# Shaping a minibinder against Cys-tRNA(Pro)/Cys-tRNA(Cys) deacylase

The target is Cys-tRNA(Pro)/Cys-tRNA(Cys) deacylase.

Target sequence: MNKKTNACRILDKQKVNYELREYAWSEDALDALHVAEETGNNPAQIFKTLVLTGDKTGNIVACIPANKTLHLKHLAKISGNKKCELIAVDTLEKLTGYIRGGCSPIGMKKLFPTFIDNSAESLDTILISAGKRGLQIELAPTDLKKVVRAEFAMITEE

Starting binder sequence: GIQEIVAMFEQNVAELKTILAELKSGKMTNAEADKELKRVVDHQFELQEYPEVEESERADELLDEILDLQMEIEAVMAQ

All structures and binding outcomes described here come from computational prediction, and none has been measured.

## Binder helix 4 and the target helix it faces

The first round makes the mutation D60E in helix 4 of the binder, and predicted affinity is essentially unchanged. Asp60 forms a salt bridge with the target's Arg9, and Glu60 forms one too. The extra methylene group seems to fit without adding anything, so the starting sequence remains the working design, the one on which new mutations are made and against which they are judged.

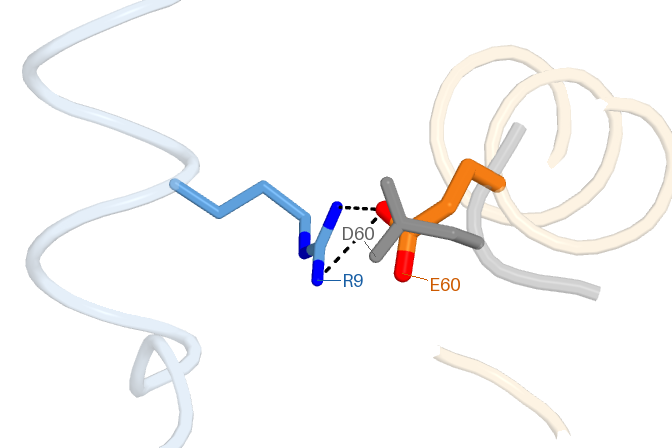
D60E beside the target's Arg9, with the old side chain in gray, the new one in orange and the target residue in blue. The close-ups each come from a single predicted structure, whose polar contacts are dashed; the description keeps to bonds found in a majority of the models.

Next, D34N in helix 2 is paired with M71E in helix 4. Predicted affinity stays about level. Asp34 makes a salt bridge with the target's Lys110, which the neutral Asn34 only grazes. Met71 rests against the target's Ile10, whereas the charged Glu71 finds no lasting partner. Elsewhere, the binder's Gln48 gains a hydrogen bond to target Asn6, and its Asp68 stops packing against target Lys13. Either the lost contacts are worth little or the new bond offsets them. Neither mutation is kept.

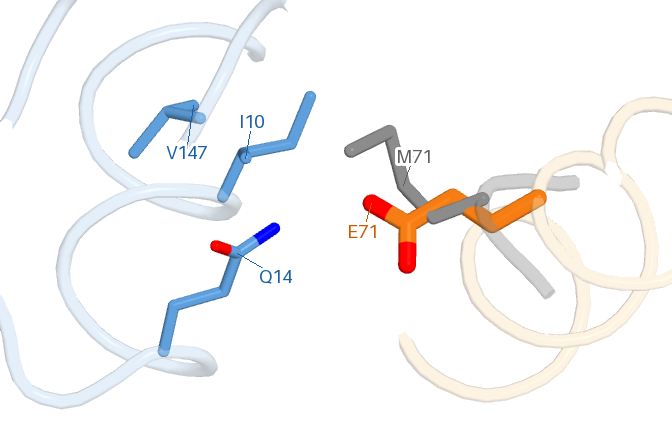
M71E with the target's Ile10, Gln14 and Val147.

With D68V, in helix 4, predicted affinity is higher. Asp68 both lies against the target's Lys13 and forms a salt bridge with it, while Val68 keeps only the packing. A lysine carries its charge at the end of a hydrocarbon stem, which a small nonpolar side chain can cover. An exposed salt bridge, by comparison, often gains little because both charges must give up some water, and that may explain why the trade pays here. D68V enters the working design.

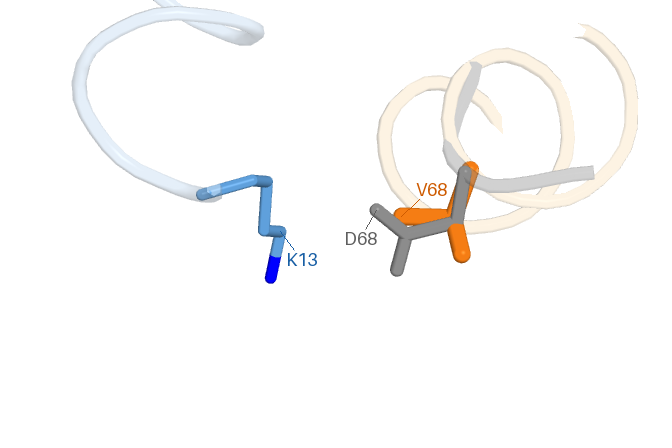
D68V next to the target's Lys13.

## Binder helices 2 and 3 alongside helix 4

Round four combines D42P in helix 2 with E54R in helix 3, and predicted affinity is far lower. In the working design, Asp42 forms a salt bridge with the target's Lys109, and Glu54 lies against the target's Lys3. The variant cannot be placed reliably on the target, so its contacts are unknown. Proline removes a charge and lacks the backbone NH that a helix needs, while arginine brings positive charge toward a lysine. This round cannot separate the two effects, and both mutations are dropped.

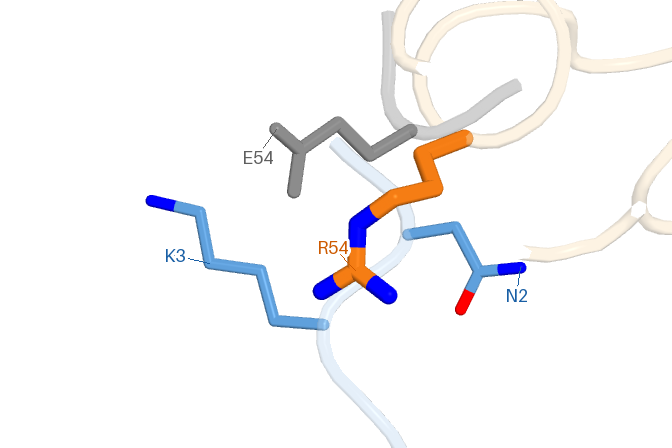
E54R with the target's Asn2 and Lys3.

E54T together with Q70L, in helix 4, leaves predicted affinity about where it was. Thr54 leans on the target's Lys3 as the glutamate does. Gln70 hydrogen-bonds to the backbone of the target's Lys109, which a leucine side chain cannot do, and Leu70 makes no consistent contact. The binder's Met71 meanwhile picks up packing against target Gln14. Neither original side chain appears essential, but the working design stays as it is.

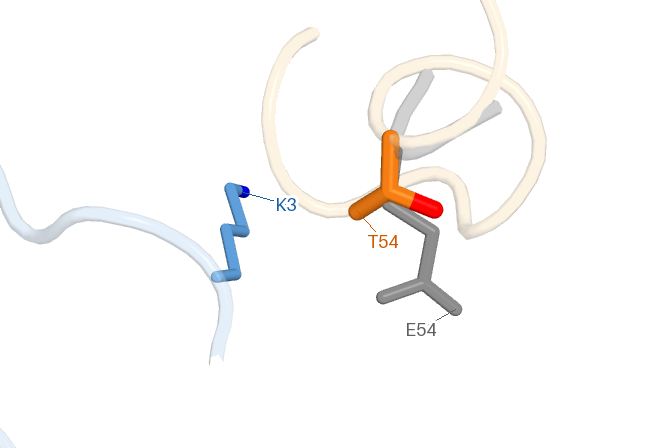
E54T next to the target's Lys3.

Round six brings E49K in helix 2 and L63I in helix 4, and predicted affinity comes out higher. Glu49 has no regular partner on the target, but Lys49 forms a salt bridge with the target's Glu93. Ile63 sits against target Arg9 just as Leu63 does, and a backbone hydrogen bond between the binder's Gln48 and target Lys3 disappears. The new charge pair is the most visible explanation, though isoleucine's different shape could also contribute. Both mutations are carried forward.

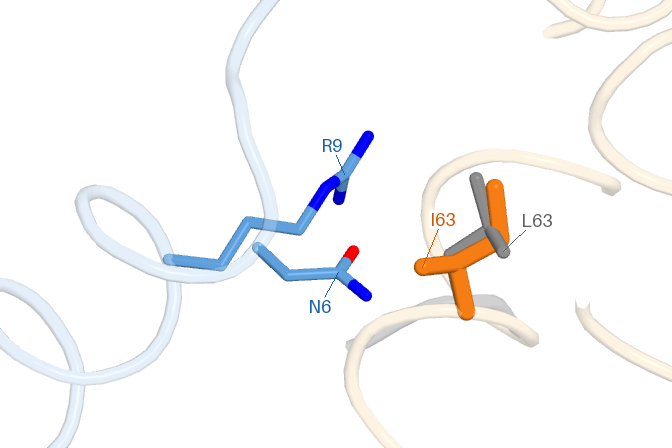
L63I with the target's Asn6 and Arg9.

## The middle and far end of binder helix 4

When D34Q and V68Q are made together, predicted affinity is lower. Gln34 still touches the target's Lys110 but cannot form the salt bridge that Asp34 does. Gln68 lies along target Lys13 in place of valine, and the binder's Asp64 loses its own packing against that lysine. Since the Lys110 bridge is lost at no net cost in round two, suspicion falls on the polar replacement for Val68, although neither mutation is tested alone. The working design keeps Asp34 and Val68.

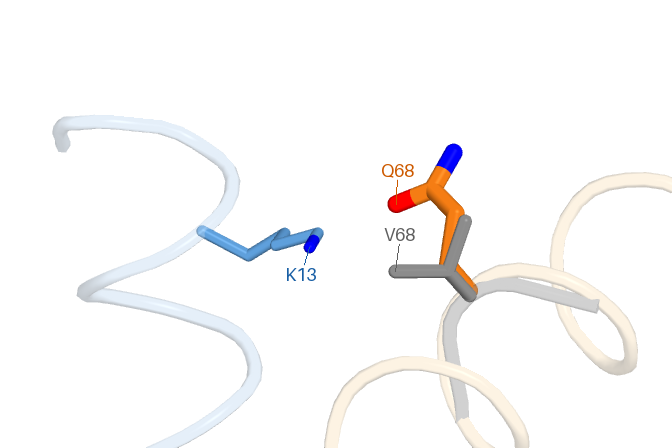
V68Q beside the target's Lys13.

Round eight places I63A and E74L in helix 4. Predicted affinity is much lower. Alanine is short, and Ala63 hardly reaches the target's Arg9, which Ile63 lies against. Glu74 both contacts the target's Leu111 and hydrogen-bonds to its backbone, whereas Leu74 holds neither interaction. The salt bridge from binder Asp34 to target Lys110 also goes, and a new one from binder Asp64 to target Lys4 does not make up the difference. Loosening two separate points along the helix plausibly explains the size of the drop, and the pair is discarded.

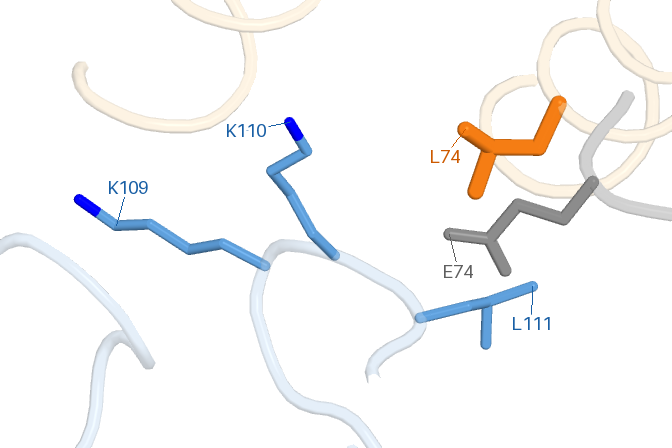
E74L with the target's Lys109, Lys110 and Leu111.

A75Q, near the end of helix 4, makes no appreciable difference to predicted affinity. Ala75 only brushes the target's Arg149, and the longer Gln75 reaches it with a hydrogen bond. A bond between two flexible side chains at the rim of an interface may do little more than replace bonds to water. Ala75 stays.

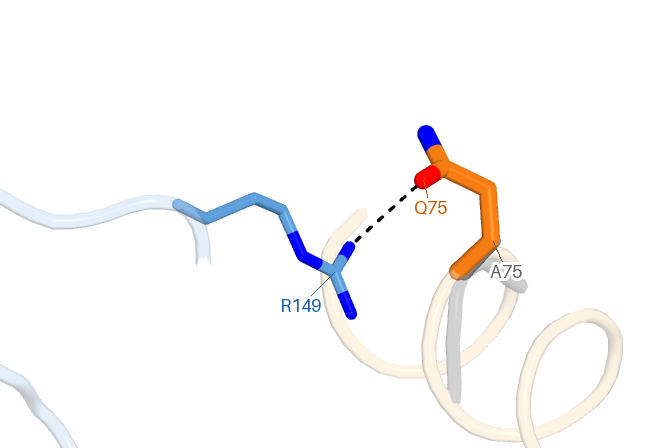
A75Q next to the target's Arg149.

## Hydrogen bonds to the target's Arg9 and the Lys109 loop

The next round pairs Q44F in helix 2 with D60S in helix 4, giving higher predicted affinity. Gln44 has no persistent contact, and Phe44 only skims the target's Asn6. Ser60 retains the backbone hydrogen bond that Asp60 makes with target Arg9 in the working design, and replaces the salt bridge with another hydrogen bond. The binder's Gln48 also gains a hydrogen bond to target Asn6.

These contacts do not clearly explain the gain. Serine may be easier to strip of water than aspartate, or phenylalanine may help seat helix 2. Both mutations join the working design.

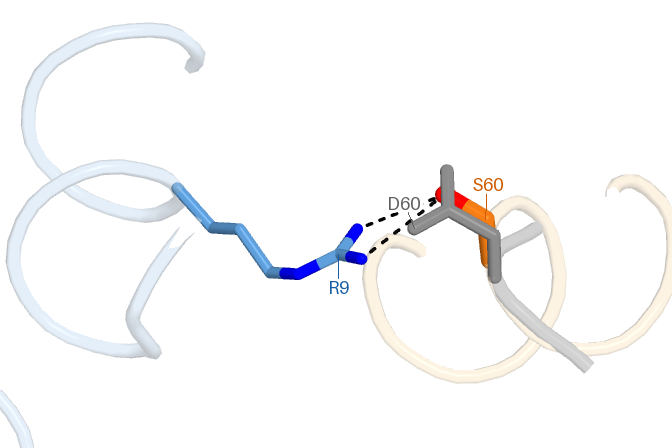
D60S beside the target's Arg9.

Q70L now returns on its own, and predicted affinity holds roughly steady. Here Gln70 hydrogen-bonds to the backbone of the target's Met108 and Lys109, while Leu70 again has no settled contact. The binder also loses the salt bridge from Glu54 to target Lys3 and the hydrogen bond from Glu74 to the backbone of target Leu111. These polar links seem to contribute little overall, which suggests that the Glu74 hydrogen bond alone does not account for round eight. The mutation is not adopted.

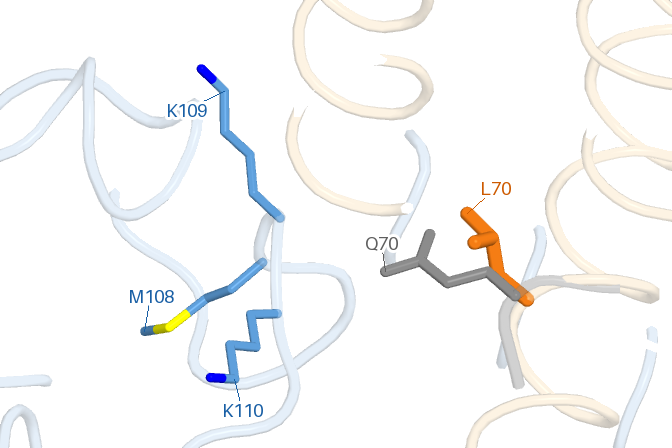
Q70L with the target's Met108, Lys109 and Lys110.

## The target loops at Gly97, Lys109 and Lys3

F45N and Q48S, both in helix 2, leave predicted affinity far lower. Phe45 lays its ring against the target's Gly97 and Lys109, and Gln48 hydrogen-bonds to target Asn6. Glycine has no side chain, so it leaves backbone exposed for a flat ring to cover, and the lysine stem offers more nonpolar surface. Asparagine is probably too small and polar for that role, and serine may be too short to stand in for glutamine. The model gives no trustworthy bound arrangement in which to check either idea, and both mutations are set aside.

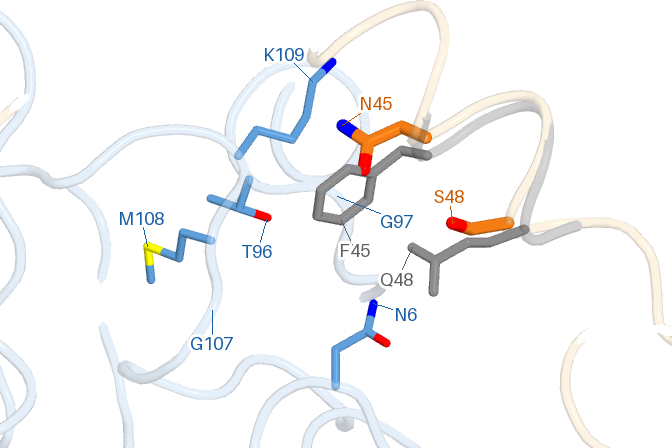
F45N and Q48S with the target's Asn6, Thr96, Gly97, Gly107, Met108 and Lys109.

Round thirteen tests E54R alone, and predicted affinity is about the same. Glu54 lies against the target's Lys3 and forms a salt bridge with it. Arg54 keeps the packing but puts two positive charges close together, a repulsion that water may screen. This tolerance points to D42P as the likelier cause of the drop in round four, although the working design has changed since then. Glu54 is retained.

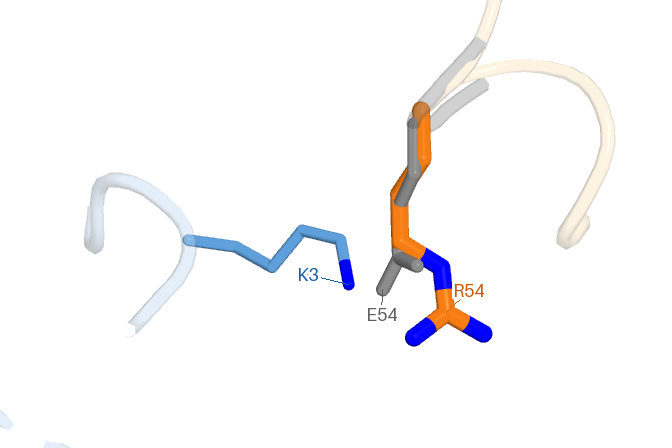
E54R beside the target's Lys3.

For F45E with E54Q, predicted affinity is much lower, and the binder has no dependable placement on the target. Gln54 cannot keep the salt bridge to target Lys3, but threonine and arginine are both tolerated at this position. The likelier cause is therefore Glu45, which offers a carboxylate where the ring covers the target's Gly97 and Lys109. A nearby lysine, it seems, does not always call for an acid. Neither mutation goes forward.

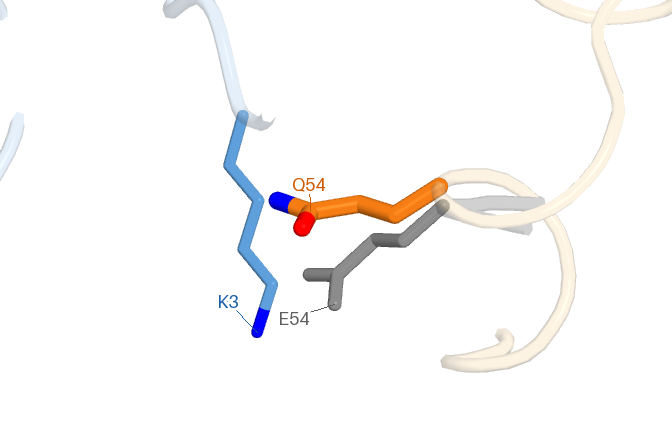
E54Q near the target's Lys3, with the variant laid onto the working design's pose.

E54P in helix 3 is then combined with S60F in helix 4. The result is sharply lower predicted affinity. Pro54 gives up the packing and salt bridge with target Lys3 and makes only glancing contact with target Asn2. Phe60 presses against the target's Asn2 and Arg9 but loses the hydrogen bonds that Ser60 makes with that arginine. Proline may distort helix 3, and the bulky ring may crowd a site that accepts serine, aspartate and glutamate. The two effects cannot be told apart, and the working design is unchanged.

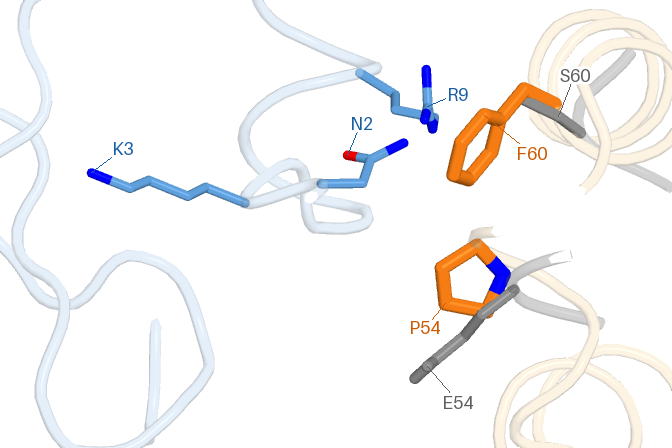
S60F and E54P with the target's Asn2, Lys3 and Arg9.

Round sixteen makes F45P and E74Q, and predicted affinity is far lower. No convincing complex emerges, so only the old contacts offer clues. Proline removes the ring that covers the target's Gly97 and Lys109 and may also bend helix 2. Glutamine resembles Glu74 in size and could in principle still hydrogen-bond to the backbone of target Leu111, which makes F45P the stronger suspect. Both mutations are rejected.

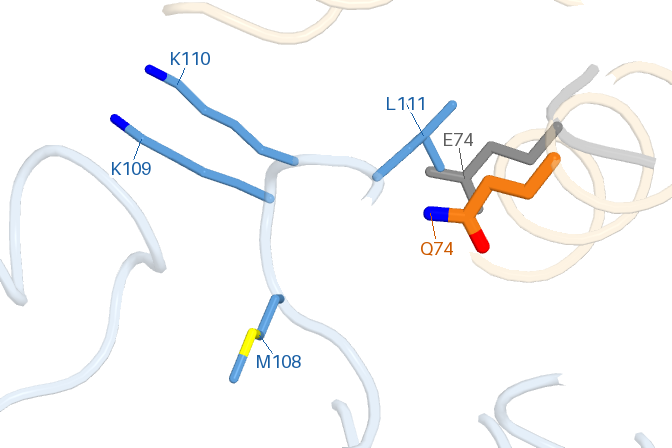
E74Q with the target's Met108, Lys109, Lys110 and Leu111.

## The interface as a whole

The best design is the working design from round ten, which carries Q44F, E49K, D60S, L63I and D68V. Its predicted affinity is far higher than that of the starting binder, and its interface is modelled with confidence.

Final binder sequence: GIQEIVAMFEQNVAELKTILAELKSGKMTNAEADKELKRVVDHFFELQKYPEVEESERASELIDEILVLQMEIEAVMAQ

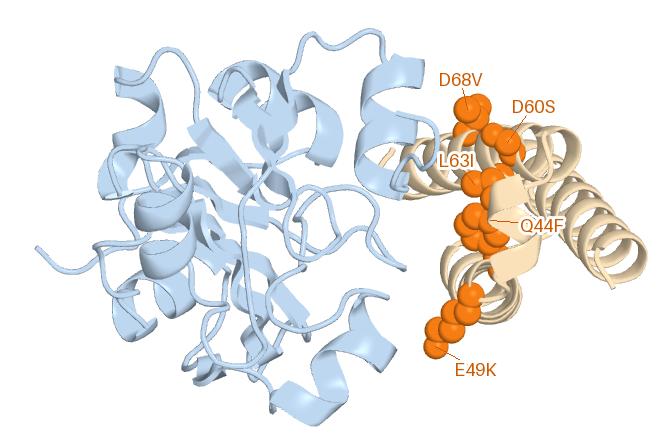
The whole final complex, with the target in pale blue, the binder in pale orange and the side chains that differ from the start as orange spheres.

On helix 2, the predictions favor a large nonpolar side chain like Phe45 against the target's Gly97 and Lys109, supported by the binder's Val41 and Asp42 at the same lysine. Every variant lacking Phe45 has much lower predicted affinity, though each carries a second mutation. The favored design also has Gln48 reaching target Asn6 and a positive charge at position 49 facing target Glu93.

On helix 4, they favor nonpolar Ile63, Leu67 and Val68 along the target's Arg9, Ile10 and Lys13, with a polar residue at position 60 and Asp64 engaging that arginine. Glu74 is worth keeping beside target Leu111. Ser60 is supported only together with Phe44, and Lys49 only together with Ile63.

Binder positions 34, 54, 70, 71 and 75 each accept some change. The predictions argue against proline in the helices, a bulky ring at position 60 and trimming position 63 to alanine, although all of these appear only in paired mutations. For this lysine-rich surface, they suggest that covering the hydrocarbon stems can matter more than pairing every charge.